# Side-chain swaps in a nanobody against a DUF5655 protein

The target is a DUF5655 domain-containing protein from Bacillota.

Target sequence: MALTRESFREEISKSSTFSNIFNKCSPDLQELLINLAVELSPYSCNEEGYVKNMTETSVRFEKPYLTGRKRQNYCMLTLRPKQKYIIVDVRTDGRPISSEILIPKNLGNRYNGGFEWHCFIIEDEREIEEAVRLVSKFYKG

Starting nanobody, numbered sequentially along the chain: QLQLVESGGGLVQAGGSMRLSCAASRNVNKDLVGWHRQAPGKQRELVAKIRHEYINYADSVKGRFTISRDNTKNTVYLQMNSLKVEDTAVYYCAAHITSERRRYWGQGTQVTVSS

The predicted pose of the binder on its target:
């Protein structure tokens, strides 16, 4: 079953920690998160738009492990209510990432389980398509 | 419409420094702004770009060039240190305006580095 706007809002309400930061966001930032998560839902561990879990500030997505392991965290969406944007983290494992309209920043591999990650921000609905293009490249591989 | 006006170019000896400015005609604080350059006979290439606190540099200028912005003046700067003859080019300011899905360019400013 694909993640819908309604099912995602229900998941938020079930998370007492994440709902706190979500409710501090402007309506525009709330909508940005919901729409981004729904568009990313095809790129989750069960390929039906499944969101792994929610932390105090972030929503996590998993990808399938290729070699005998279950699943692994590969994308994280972090709310920044004051700045009014979302930080998108993606596990890149040394593969290149670039964009004409977004700025990926290399986070290195020191603190992320030995795996290279990058992050970038989005703050506008018109950036969702490009964000999904960047993240989806790392779902299988 | 958005206008971008570069200034600060000129002639400088190798090893020297120069600061370029790009003044935007309106607020671009949320948008991607950057510097590109085009040397004679070569294609235009990215030098540096900035959006919020996120910055990218071309490998050829890392450690020598610094991009920064003053949001109160709608101005983006490129501080160029340890200049090399290879840095000789026309430098262009560019802004990608997210709300318009459009890129705007300045007129360019010549930087010439002599040995």
């Amino acid at each position: 079953m694909a993640l819908t706007r309604e099912s995602f809002r229900e998941e938020i309400s079930k998370s007492s920690t994440f709902s706190n930061i979500f409710n501090k966001c402007s309506p525009d930032l709330q909508e940005l998160l919901i729409n981004l998560a729904v568009e990313l839902s095809p790129y989750s561990c069960n390929e039906e738009g499944y969101v792994k879990n929610m932390t105090e500030t972030s929503v996590r997505f998993e990808k399938p492990y290729l070699t005998g392991r279950k699943r692994q965290n590969y994308c994280m969406l972090t709310l920044r209510p004051k700045q009014k944007y979302i930080i998108v983290d993606v596990r890149t494992d040394g593969r290149p990432i670039s964009s004409e309209i977004l700025i990926p920043k290399n986070l290195g591999n020191r603190y992320n389980g030995g795996f290279e990650w990058h992050c970038f921000i989005i703050e506008d609905e018109r950036e969702i398509e490009e964000a999904v293009r960047l993240v989806s490249k790392f779902y299988k591989g | 419409q958005l206008q971008l006006v570069e200034s600060g170019g000129g002639l400088v000896q190798a090893g020297g420094s120069m600061r370029l400015s790009c003044a935007a005609s309106r607020n671009v604080n949320k948008d991607l702004v950057g510097w590109h350059r085009q040397a004679p006979g070569k294609q235009r290439e990215l030098v540096a770009k900035i959006r919020h606190e996120y910055i990218n540099y071309a490998d050829s200028v890392k450690g020598r060039f610094t991009i920064s912005r003053d949001n109160t003046k709608n101005t983006v700067y490129l501080q160029m240190n340890s200049l090399k003859v290879e840095d000789t080019a026309v430098y262009y300011c560019a802004a990608h305006i997210t709300s318009e899905r459009r890129r705007y360019w300045g007129q360019g400013t010549q930087v010439t580095v002599s040995s």

All structures and binding outcomes here come from computation, and none has been measured.

## R to L at position 51

What happens when leucine replaces this CDR2 arginine? The modelled interface deteriorates sharply. In the starting design, our baseline, R51 rests against target I103 and E123 and forms salt bridges with E123 and E127. With leucine, the nanobody cannot be placed reliably. Leucine is shorter and uncharged, so the lost pairing with those acids is a likely cause, and R51 stays.

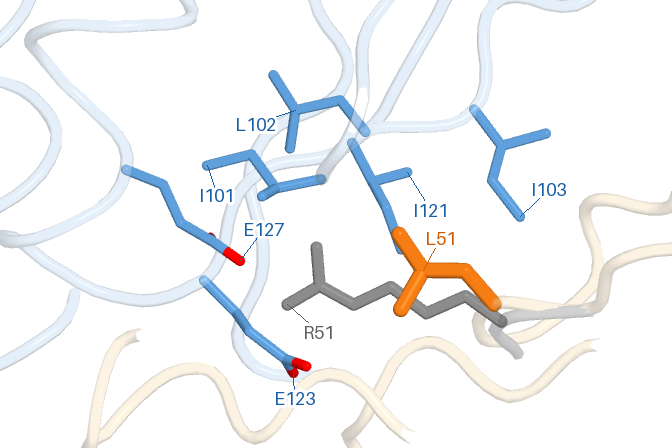
R to L at position 51, overlaid on the baseline pose, with the old side chain gray, the new one orange and target residues including I103, E123 and E127 blue. In every panel, a dashed line is a polar contact in that particular model; the text goes by what most predictions agree on, which may be fewer bonds.

## K to R at position 30

Does it matter which positive residue sits here in CDR1? It does, and the modelled interface improves. K30 only grazes target E123, whereas R30 packs against it, forms a salt bridge with it and hydrogen-bonds to the backbone of target Q83. Arginine's longer reach and broad, donor-rich tip probably let it engage both partners. This design becomes the baseline.

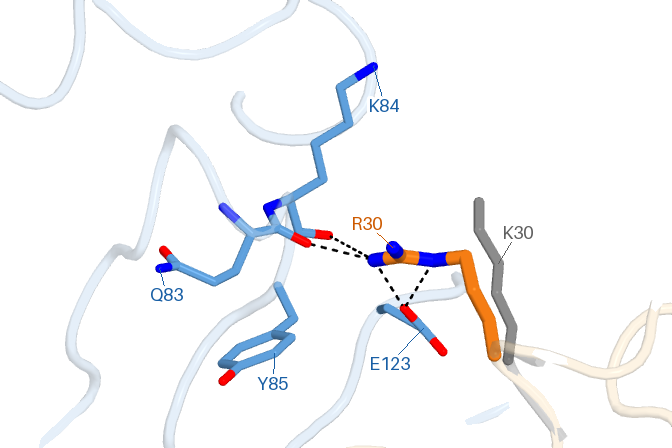
K to R at position 30, with target Q83, K84, Y85 and E123.

## R to W at position 51

Can a large aromatic side chain stand in for R51? The swap is predicted to be very harmful. Arginine's salt bridges to target E123 and E127 give way to a complex with no dependable pose. Tryptophan offers plenty of surface for packing, but it has no charge, and its rigid rings may fit poorly where a flexible chain lay. The baseline is unchanged.

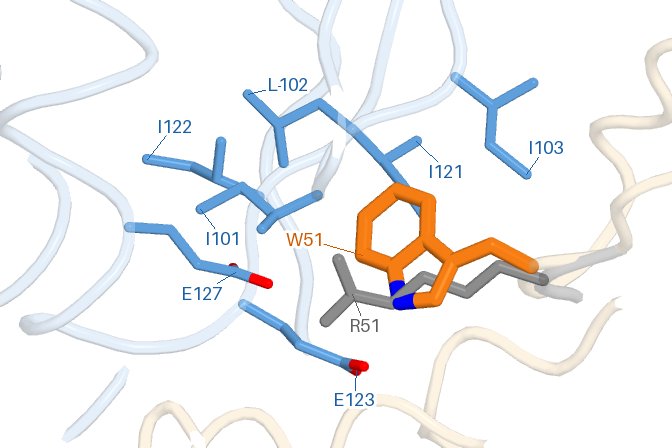
R to W at position 51, overlaid on the baseline pose, with target I103, I121, E123 and E127.

## R to Y at position 51

What about tyrosine, a ring with a hydroxyl? Again the modelled interface deteriorates badly, and no convincing placement emerges. A hydroxyl can donate a hydrogen bond to glutamate, but it cannot reproduce a salt bridge. Since leucine, tryptophan and tyrosine all fare poorly, the simplest inference is that target E123 and E127 favor a positive partner here. We keep R51.

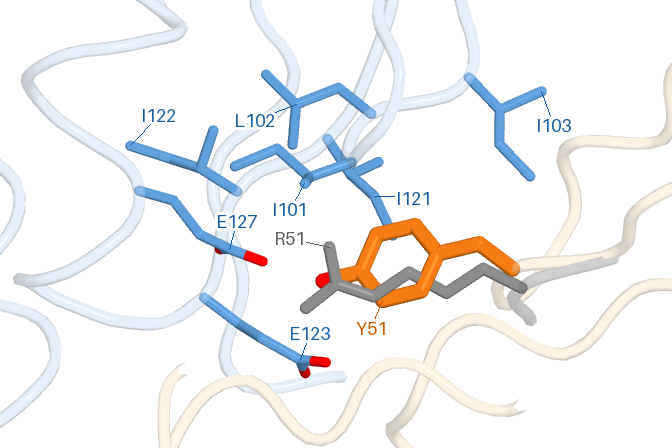
R to Y at position 51, overlaid on the baseline pose, with target I103, I121, E123 and E127.

## L to F at position 32

How does a bigger hydrophobic residue fare at this CDR1 position? It is predicted to do substantial harm. L32 nestles against target I101 and I103, while the F32 design finds no reliable pose. Both side chains are nonpolar, which points to shape: a wide, flat ring may not fit where branched leucine does. L32 remains.

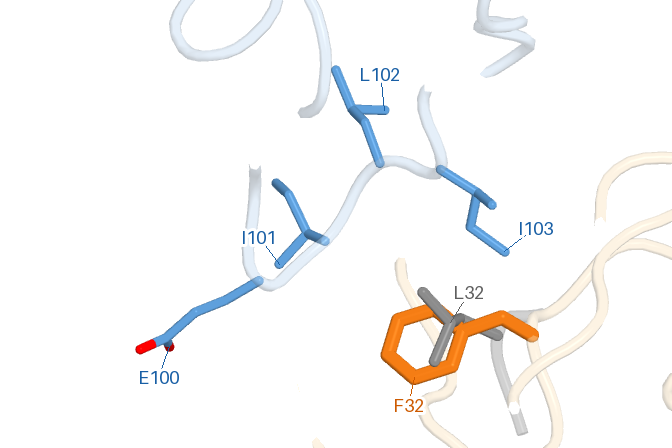
L to F at position 32, with target E100, I101, L102 and I103.

## S to D at position 99

What does a negative charge do at this point in CDR3? The modelled interface deteriorates severely. Nanobody S99 uses its backbone to hydrogen-bond with target R126, and with aspartate the pose becomes uncertain. Pairing with R126 might seem attractive, but target D124 is also nearby, and repulsion or a change in loop shape could outweigh that attraction. Serine is retained.

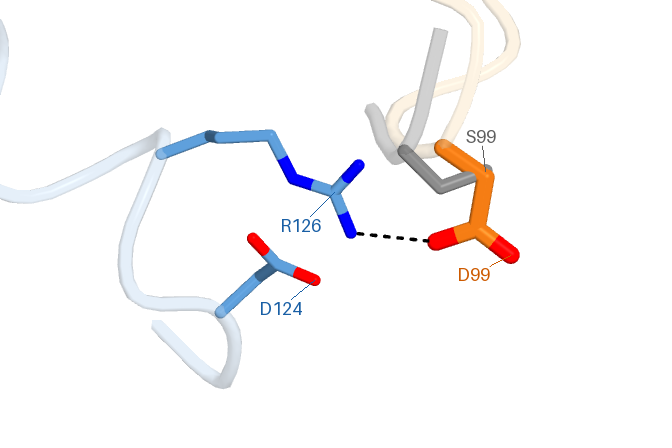
S to D at position 99, with target D124 and R126.

## H to Y at position 96

Does trading one ring for another in CDR3 change anything? This swap is predicted to be helpful. Both H96 and Y96 lie against target I101, so the contacts alone do not explain the gain. Tyrosine's larger ring may cover the nonpolar isoleucine better than histidine's polar one. Y96 joins R30 in the baseline.

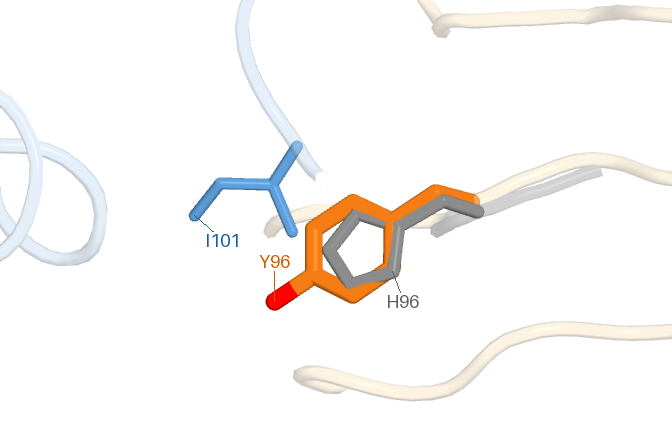
H to Y at position 96, with target I101.

## S to A at position 99

Does nanobody S99 need its hydroxyl? Removing it is predicted to be harmless, with no clear gain. A99 makes the same backbone hydrogen bond to target R126, a bond that needs no side-chain atoms. This suggests that aspartate's trouble comes from what it adds, since the hydroxyl seems dispensable. The baseline keeps serine.

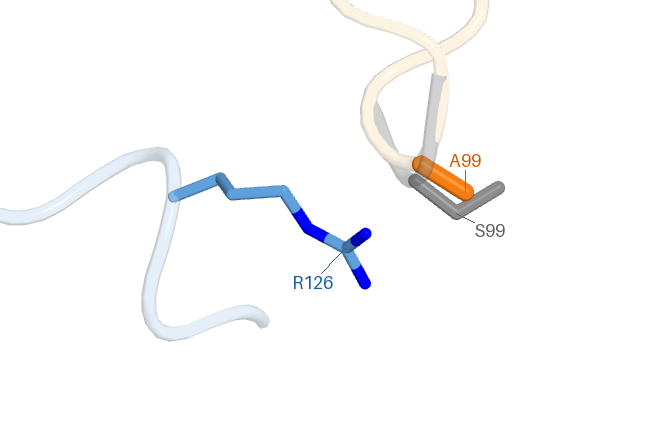
S to A at position 99, with target R126.

## T to N at position 98

Are two small polar residues interchangeable here in CDR3? The modelled interface deteriorates greatly with asparagine. Like threonine, it packs against target D124 and E127 and hydrogen-bonds to E127. The differences lie elsewhere: nanobody H52 gains contact with target E123, while nanobody S99 loses its backbone bond to target R126. The longer side chain may shift the loop, though these changes hardly explain so large a drop. The swap is set aside.

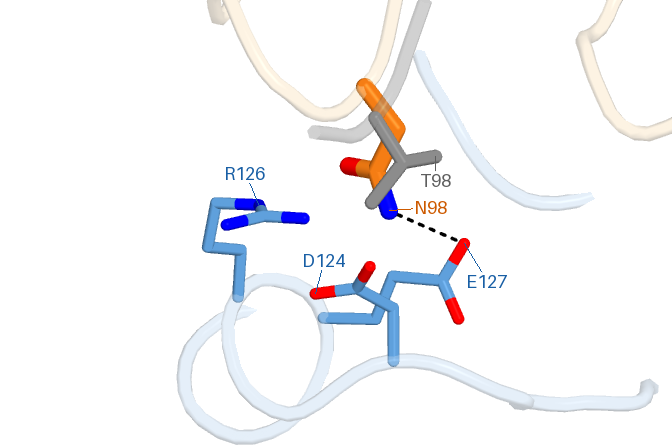
T to N at position 98, with target D124, R126 and E127.

## R to F at position 103

What follows when a charged CDR3 residue becomes a nonpolar ring? The modelled interface improves. In the baseline, R103 hydrogen-bonds to the backbone of target E100. F103 instead leans on target I101, which nanobody L32 and Y96 also touch. Fuller burial of that isoleucine plausibly outweighs losing both the hydrogen bond and the packing of nanobody R51 against target I103. F103 is carried forward.

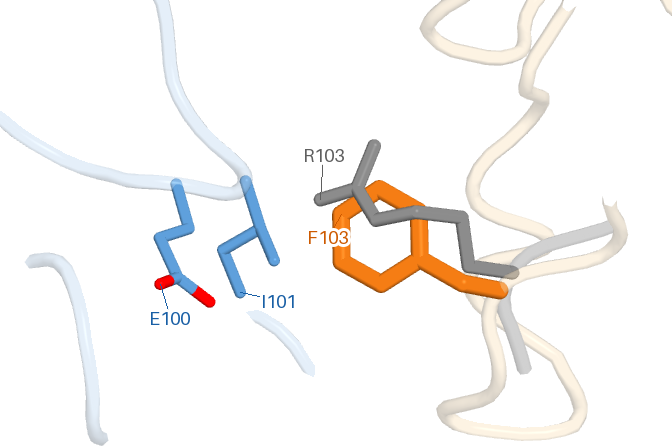
R to F at position 103, with target E100 and I101.

## Y to M at position 96

Can flexible methionine take over from tyrosine? The change is predicted to be strongly harmful. Y96 sits against target I101, but the M96 design has no trustworthy pose to inspect. Histidine and tyrosine both support this contact, so a flat, rigid ring may matter more than hydrophobicity alone. Y96 stays in place.

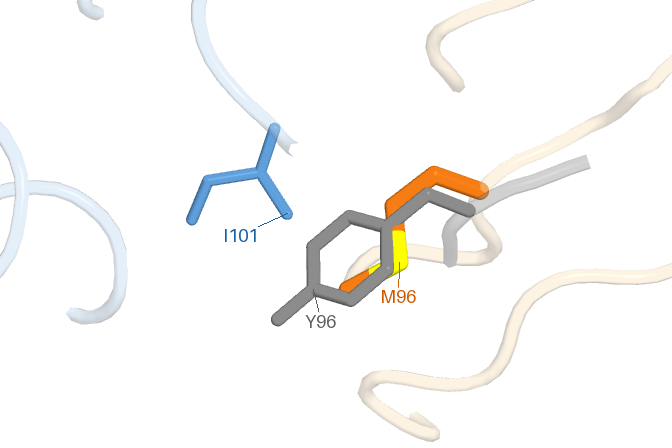
Y to M at position 96, with target I101.

## E to D at position 53

What if this CDR2 acid is shortened by one carbon? The modelled interface holds about level. E53 hydrogen-bonds to target Y85, whereas D53 makes no lasting contact with the target. That bond apparently contributes little, perhaps because water can satisfy the same groups. The baseline retains E53.

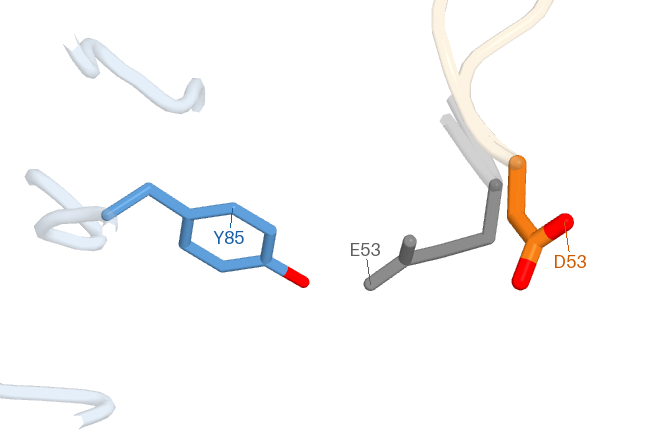
E to D at position 53, with target Y85.

## T to A at position 98

How does the design respond when T98 is cut back to a methyl group? The swap is predicted to be helpful. A98 still fits against target D124 and E127, although the hydrogen bond to E127 is gone. Asparagine keeps that bond and fares far worse, so compactness seems to count for more than hydrogen bonding here. A98 enters the baseline.

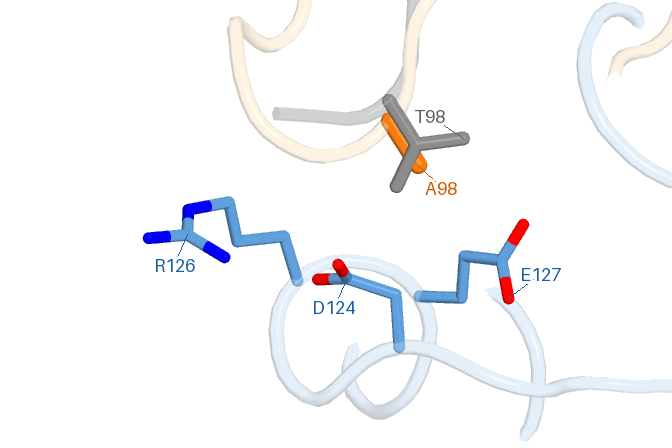
T to A at position 98, with target D124, R126 and E127.

## R to D at position 30

What does reversing this CDR1 charge do? The modelled interface deteriorates steeply. R30's salt bridge with target E123 and its bond to the backbone of target Q83 disappear, and D30 puts a negative charge close to E123. Lost attraction and added repulsion probably both contribute, consistent with arginine also outdoing the shorter lysine. R30 is kept.

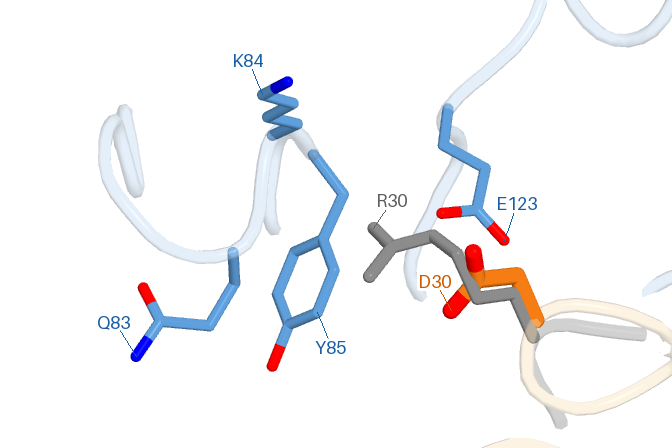
R to D at position 30, with target Q83, K84, Y85 and E123.

## R to D at position 101

How does the same reversal play out in CDR3? It too is predicted to be very harmful. Nanobody R101 packs against target R126 despite their like charges, while D101 scarcely reaches it. Arginines can stack against each other, and aspartate is probably too short to replace that contact with a salt bridge. R101 stays.

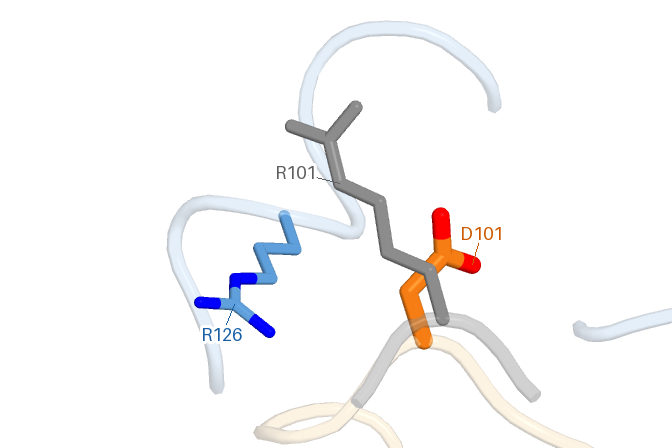
R to D at position 101, with target R126.

## The resulting design

The best design combines K to R at position 30, H to Y at position 96, T to A at position 98 and R to F at position 103. Its interface is predicted with confidence, and to be far better than that of the starting nanobody.

Final sequence: QLQLVESGGGLVQAGGSMRLSCAASRNVNRDLVGWHRQAPGKQRELVAKIRHEYINYADSVKGRFTISRDNTKNTVYLQMNSLKVEDTAVYYCAAYIASERRFYWGQGTQVTVSS

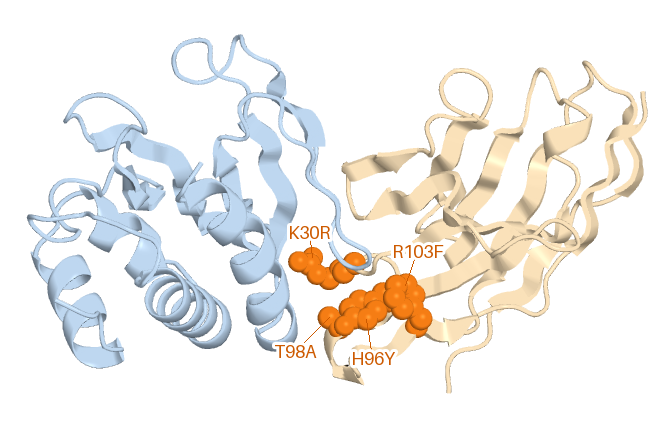
The whole final complex, with the target pale blue, the nanobody pale orange and the side chains that differ from the start as orange spheres.

## What does this target want from a binder?

The predictions favor arginines facing the target's acidic patch, with nanobody R30 pairing with target E123, and R51 with E123 and E127. Around target I101 they favor fitted nonpolar surfaces: leucine at nanobody position 32 and aromatic rings at 96 and 103. Near target D124, R126 and E127, they prefer a compact alanine at 98 and a long arginine at 101.

Nanobody K49, Y54 and N56 also pack around target I103, with K49 and N56 bonding to the target's backbone, and nanobody H52 rests on target Y85 and I121. These positions are not varied, so their preferences remain unknown.

Alanine at nanobody position 99 and aspartate at 53 are predicted to be harmless. The predictions argue against hydrophobic or aromatic replacements at 51, phenylalanine at 32, methionine at 96, asparagine at 98, and aspartate at 30, 99 or 101, even where a positive target residue lies nearby.